The starting design is a nanobody modelled against a gamma-butyrobetaine hydroxylase-like N-terminal domain-containing protein from Betaproteobacteria.

Target: MSAAPGRSQASSHRSPQGEGTPVSADAVHPVDIVHHQASGQLDIGWSDGLQASMSSRDLRCACRCAACVKLRRDGLGPTPPATTRMTELHPVGEFGLQLCFDDGHDRGIYPWPYLRELSSTLASEA

Starting nanobody: QVQLVESGGGLVQPGGSLRLSCAASGSTGRIDSRGWYRQAPGKQRELVAHITRDGNTEYADSVKGRFTISRDNAKNTVYLQMNSLKPEDTAVYYCNEQIYLRTGGRRIPIPLAHSWGQGTQVTVSS

Backbone model:
Amino acid sequence: MSAAPGRSQASSHRSPQGEGTPVSADAVHPVDIVHHQASGQLDIGWSDGLQASMSSRDLRCACRCAACVKLRRDGLGPTPPATTRMTELHPVGEFGLQLCFDDGHDRGIYPWPYLRELSSTLASEA
Amino acid sequence: QVQLVESGGGLVQPGGSLRLSCAASGSTGRIDSRGWYRQAPGKQRELVAHITRDGNTEYADSVKGRFTISRDNAKNTVYLQMNSLKPEDTAVYYCNEQIYLRTGGRRIPIPLAHSWGQGTQVTVSS
């Protein structure tokens, strides 16, 4: 069991007094999530206002499971086809989503902070 | 960040009325569904009323016919009109939001540690 990084000792919400208190360290979180089955796009609206639409192929390329990390480190992939589609999406506790793809790959867990990072770097108009 | 801010609490006599407001501030304004909960001293927090993006409502049995939840999407605000108040309604009232993943015509709840409001006190007493 890995430590849950999204459960940083985020301080209980206490009013700052006297000195400038650091703003809450709460992570940006999703507020709207739509998976479009026909196009394969995953749309996420974020609490900080970012709107993103990400393709299934790009998300498959971005998988960070151990096998995909090794492939990427070795320069061998993953190299999914342009027609790749997500087939299932499952929440994993409060940490993120498991994304399952039509190539049978289902080992990728995408934490919300990682999905937010991808939203900033991979998003494109559909 | 999105913040939920409750207002409208106060002291009223039995039979009186109050209108609570829950405004979301922040950059997105898109909220799937929102609910009011209350917690009396020494008791667990309980659902009072819930409203979805589509306007469907749900109420605790103890408040049906007396309380009405509504939303103003342009203001990103949810209201709880509380009529015929009873001493048993005395509690801190909290607003929260619930987010859903929409996929294939289904709605899957997303468990998030997103913030509750700080609460507004309602006291019903002679």
């Amino acid at each position: 069991m890995s430590a849950a990084p999204g459960r940083s000792q985020a301080s209980s919400h206490r009013s700052p007094q006297g000195e400038g208190t650091p703003v809450s360290a709460d992570a940006v979180h999703p507020v709207d999530i739509v998976h479009h089955q026909a196009s394969g796009q995953l749309d996420i609206g974020w609490s900080d206002g970012l709107q993103a639409s990400m393709s299934s192929r790009d998300l498959r390329c971005a998988c960070r499971c151990a096998a995909c990390v090794k492939l990427r480190r070795d320069g061998l992939g993953p190299t999914p086809p342009a027609t790749t589609r997500m087939t299932e999406l499952h929440p994993v506790g409060e940490f993120g989503l498991q994304l399952c793809f039509d190539d049978g790959h289902d080992r990728g867990i995408y934490p919300w902070p990682y999905l937010r990072e991808l939203s900033s770097t991979l998003a494109s108009e559909a | 960040q999105v913040q939920l801010v409750e207002s409208g609490g106060g002291l009223v006599q039995p039979g009186g009325s109050l209108r609570l407001s829950c405004a979301a501030s922040g950059s997105t304004g898109r909220i799937d569904s929102r609910g009011w909960y209350r917690q009396a001293p020494g008791k667990q927090r309980e659902l009072v009323a819930h409203i979805t993006r589509d306007g469907n409502t749900e109420y605790a049995d103890s408040v049906k016919g007396r309380f009405t939840i509504s939303r103003d999407n342009a203001k990103n605000t949810v209201y709880l009109q509380m009529n015929s108040l009873k001493p048993e309604d005395t509690a801190v009232y909290y607003c929260n939001e619930q987010i859903y993943l929409r996929t294939g015509g289904r709605r899957i709840p997303i468990p998030l540690a997103h913030s509750w409001g700080q609460g507004t006190q309602v006291t019903v007493s002679s």

Residues are numbered sequentially along each chain, not by an antibody scheme. The binder's CDR3 loop lies along a target strand, where its Arg102 forms backbone hydrogen bonds with target Ile33 and His35. Binder Ile99, Leu101, Ile108, Ile110 and Leu112 cover a nonpolar surface that includes target Val31, Ile33, Pro91 and Trp112.

All structures and binding changes here are computed predictions, not measurements. Each mutant is made from, and compared with, the best design so far, called the template.

Problem: Is binding impaired by R102E with I110F?

Solution: Yes, it is predicted to be severely impaired. Binder Arg102 pairs with the target strand, and Ile110 rests against target Ile33, Pro91 and Trp112. The mutant cannot be placed reliably. Negative charge near target Asp32, or an oversized ring, could be responsible.

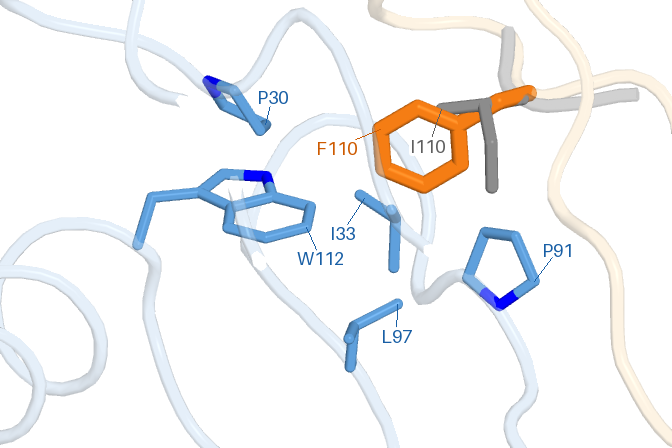
I110F near target Ile33, Pro91 and Trp112, with the old side chain gray, the new one orange and target residues blue. Each close-up shows one of several predicted models, with close polar atoms joined by dashes; the text goes by what most predictions agree on, which may be fewer bonds.

Problem: What do I31Y and I99L do to binding?

Solution: They strengthen predicted binding, and this mutant becomes the template. Binder Ile99 touches only target Val31, whereas leucine also reaches Pro30 and Ile33, plausibly burying more nonpolar surface. Binder position 31 makes no lasting contact either way, while binder Arg53 gains a hydrogen bond to the target Val31 backbone. Neither replacement can be credited alone.

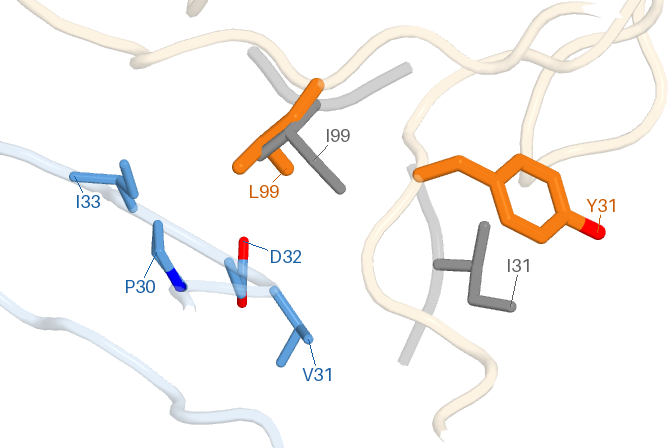
I99L and I31Y with target Pro30, Val31, Asp32 and Ile33.

Problem: Could you help me check whether the version with L99I and T103H is a better binder than the template?

Solution: No, they are predicted to be on par, so the template stays. Binder position 99 loses target Ile33, while Leu112 regains target Trp112. Like threonine, the new histidine hydrogen-bonds to target His35, though it leans on Gln37. Keeping that bond may make it acceptable.

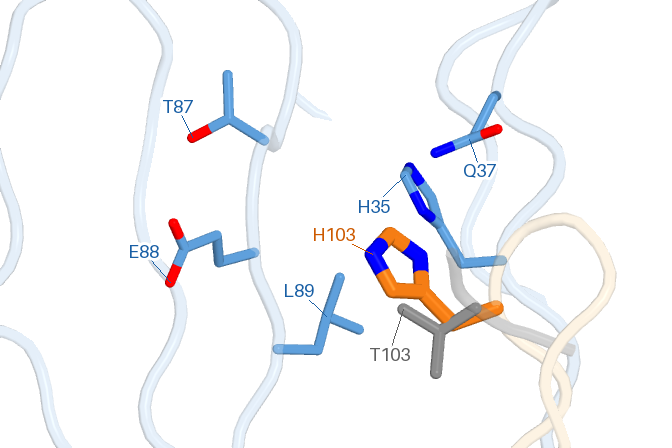
T103H with target His35, Gln37 and Leu89.

Problem: I'm planning to introduce R30K and L112I. What happens to binding?

Solution: Predicted binding decreases. Binder Arg30 lies against target His29 and Val31, but lysine only grazes Val31. Binder position 112 trades target Pro30 for Glu94 and Trp112. Charge and nonpolar character are preserved, which suggests that side-chain shape matters.

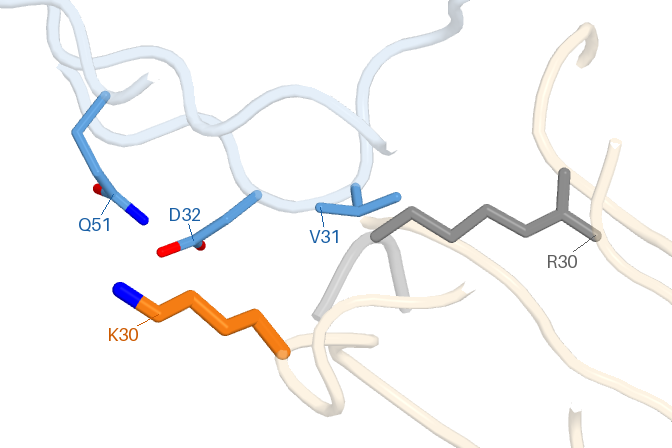
R30K with target Val31, Asp32 and Gln51, the old binder overlaid on the new pose.

Problem: Tell me if R102F with T103V compromises binding.

Solution: Yes, predicted binding is badly compromised, and no dependable arrangement emerges. In the template, binder Arg102 forms a salt bridge with target Asp32, and Thr103 hydrogen-bonds to target His35. Nonpolar side chains can supply neither interaction, a likely reason for the loss.

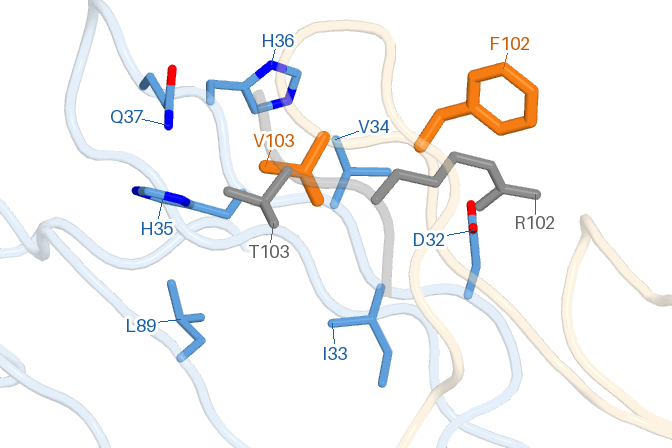
R102F and T103V overlaid on the earlier pose, with target Asp32, Val34 and His35.

Problem: Will L101Q and I108F let the binder engage the target more strongly?

Solution: No, far less strongly in the model, which finds no convincing placement. Binder Leu101 covers target Ile33 and Leu89, and Ile108 covers target Pro91. Polar glutamine may suit this greasy patch poorly, or phenylalanine may crowd it.

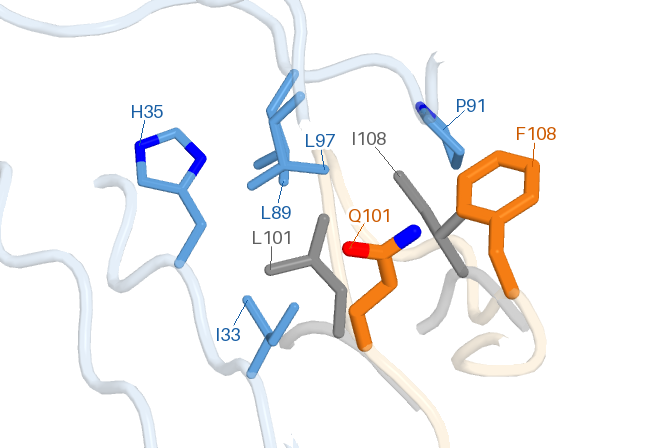
L101Q and I108F with target Ile33, Leu89 and Pro91.

Problem: Is binding impaired by R53S with A113Y?

Solution: Yes, predicted binding is impaired. Serine loses binder Arg53's salt bridge to target Asp32 and its hydrogen bond to the target Val31 backbone. The tyrosine merely brushes target Gly20 and Pro22, where alanine brushes Glu94, probably offering little compensation.

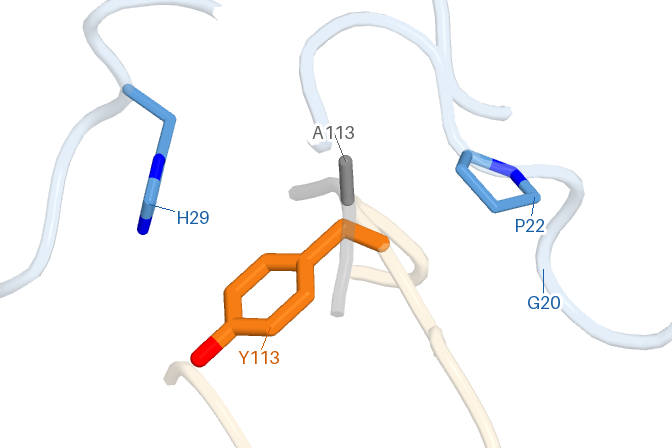
A113Y with target Gly20, Pro22 and His29, the old binder overlaid on the new pose.

Problem: What do G29T and L112V do to binding?

Solution: They weaken predicted binding. Threonine loses glycine's faint touch on target Val31, and binder Pro111 leaves target Pro91. Yet valine keeps target Pro30 and adds Glu94 and Trp112, so the contacts do not clearly explain the decline.

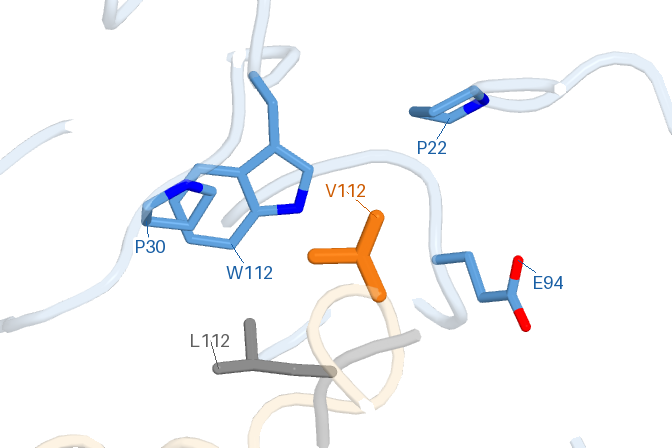
L112V with target Pro30, Glu94 and Trp112.

Problem: Is the version with Y100V and P109L a better binder than the template?

Solution: No, they are computed to be on par, and the template stays. The binder shifts: its Val100 pairs backbones with target Ile33, and its Trp116 hydrogen-bonds to target Glu94. Binder position 109 loses a faint touch on target Pro91, Arg53 loses its backbone bond, and Ile110 leaves target Ile33. Gains and losses appear to cancel.

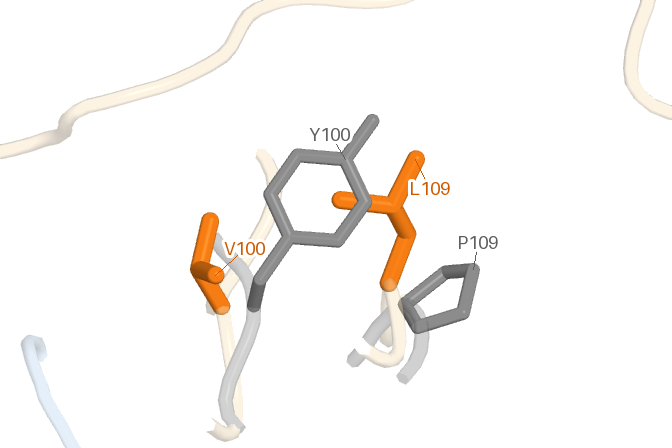
Y100V and P109L, with no target residue near enough to draw.

Problem: I'm planning to introduce R30S and L112Y. What happens to binding?

Solution: Modelled binding decreases. Serine exchanges arginine's contacts with target His29 and Val31 for a hydrogen bond to Asp32. Tyrosine keeps target Pro30 and adds His29, Glu94 and Trp112. Binder Arg53 loses its bond to the target backbone, which may contribute, but the cause is unclear.

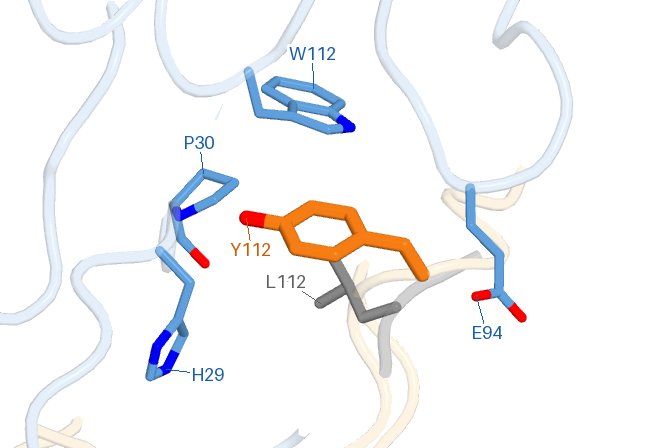
L112Y with target His29, Pro30, Glu94 and Trp112.

Problem: Tell me if Q98I with L99I compromises binding.

Solution: It doesn't; it strengthens predicted binding, giving a new template. Binder position 98 has no stable contact before or after, and position 99 loses target Ile33. However, the binder shifts, bringing its Ala113 and Trp116 onto target Glu94 and its Leu112 onto target His29. Binder Asp32 also separates from the like-charged target Asp32. The benefit may come from this repositioning.

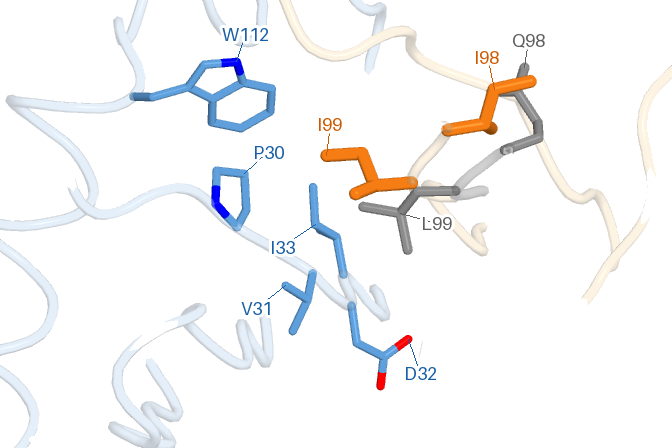
L99I and Q98I with target Pro30, Val31 and Ile33.

Problem: Will Y31I and L101V let the binder engage the target more strongly?

Solution: No, about as strongly by prediction, so the template is kept. Isoleucine settles against target His29 and Val31, where tyrosine only skims Val31 and Asp32. The shorter valine holds target Ile33 but loses Leu89. These changes may offset each other.

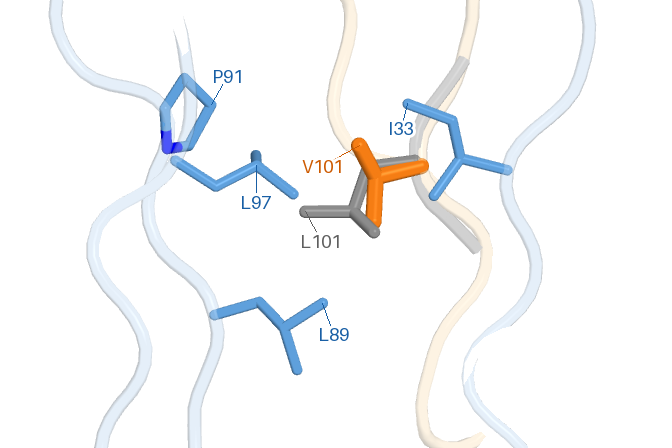
L101V with target Ile33, Leu89 and Pro91.

Problem: Is binding impaired by I108V with L112F?

Solution: Yes, predicted binding is greatly impaired. The binder shifts, but its position 108 still meets target Pro91, and its position 112 still meets target His29. The contacts do not explain so large a loss.

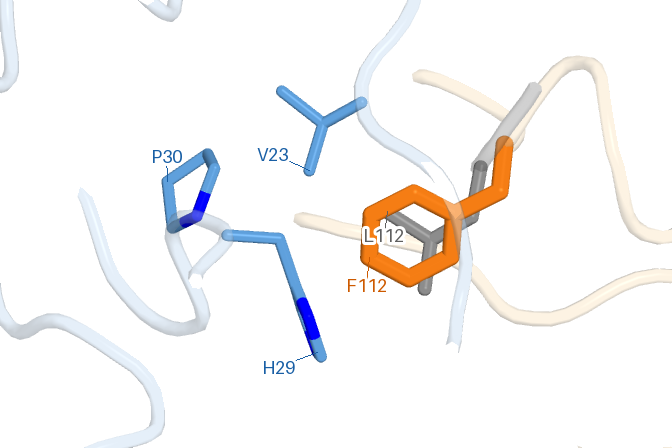
L112F with target Val23, His29 and Pro30.

Problem: What do R102F and G104Y do to binding?

Solution: They sharply weaken predicted binding. Phenylalanine keeps arginine's backbone pairing and its contact with target Val34. Where glycine hardly reaches target Gln37, tyrosine lies against His35, Gln37 and Thr87 and hydrogen-bonds to the target backbone. But the binder moves, pulling its Pro111 and Ala113 off target Glu94 and its His114 off target His29. That displacement, or the lost positive charge, may outweigh the gains.

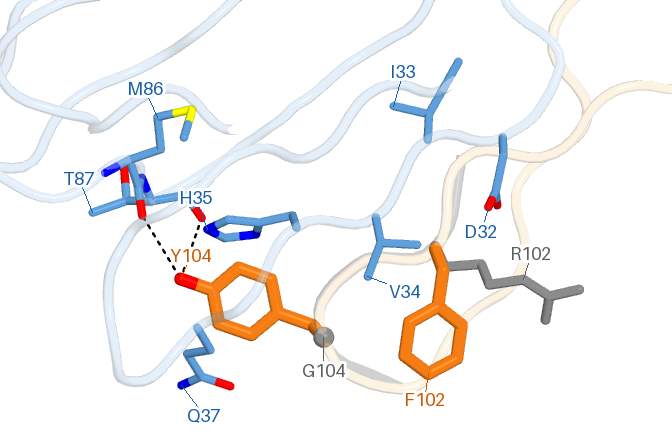
R102F and G104Y with target Asp32, Val34, His35, Gln37 and Thr87.

Problem: Is the version with R30I and L112N a better binder than the template?

Solution: Yes, it is predicted to be better, and it becomes the template. Asparagine hydrogen-bonds to target His29, which leucine only rests against, so a small polar group may suit that ring. Binder position 30 has no lasting contact either way. Binder Tyr31 gains a hydrogen bond to target Asp32, and Ile99 reaches target Ile33. The two replacements' contributions cannot be separated.

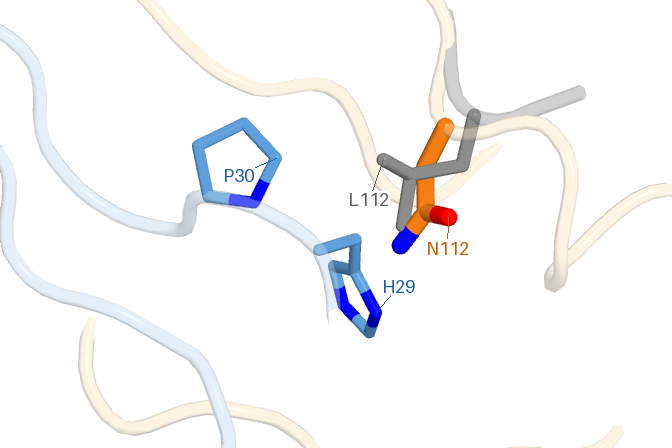
L112N with target His29 and Pro30.

The best design overall carries R30I, I31Y, Q98I and L112N, and is predicted to bind far better than the start, with a confidently modelled interface.

Final nanobody: QVQLVESGGGLVQPGGSLRLSCAASGSTGIYDSRGWYRQAPGKQRELVAHITRDGNTEYADSVKGRFTISRDNAKNTVYLQMNSLKPEDTAVYYCNEIIYLRTGGRRIPIPNAHSWGQGTQVTVSS

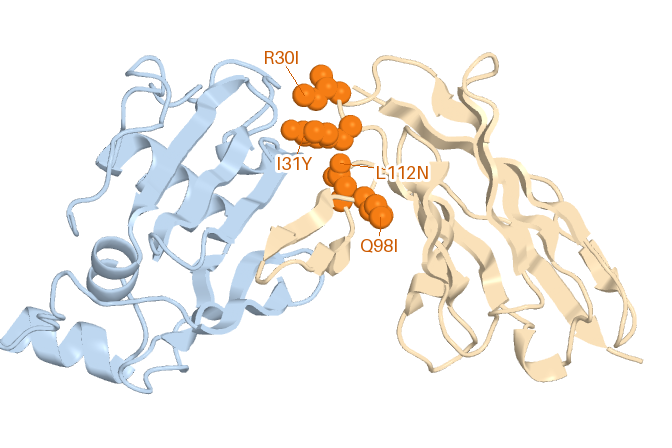
The final complex, with the target pale blue, the binder pale orange and side chains that differ from the start as orange spheres.

For this target, the predictions favor a CDR3 that pairs its backbone with target Ile33 and His35 and covers the neighboring nonpolar surface with aliphatic side chains at binder positions 99, 101, 108 and 110. Isoleucine and leucine both serve at 99. Polar partners surround this core: binder Arg102 and Tyr31 for target Asp32, a hydrogen-bonding residue at 103 for target His35, Asn112 for target His29, and Trp116 for target Glu94.

The predictions disfavor replacing binder Arg102 or Arg53, making position 101 polar, putting aromatic rings at 104, 108 or 110, and placing aromatic or beta-branched residues at 112. Each warning rests on paired replacements and is therefore tentative. Extra contacts alone are a poor guide, since several mutants gain them while predicted binding falls.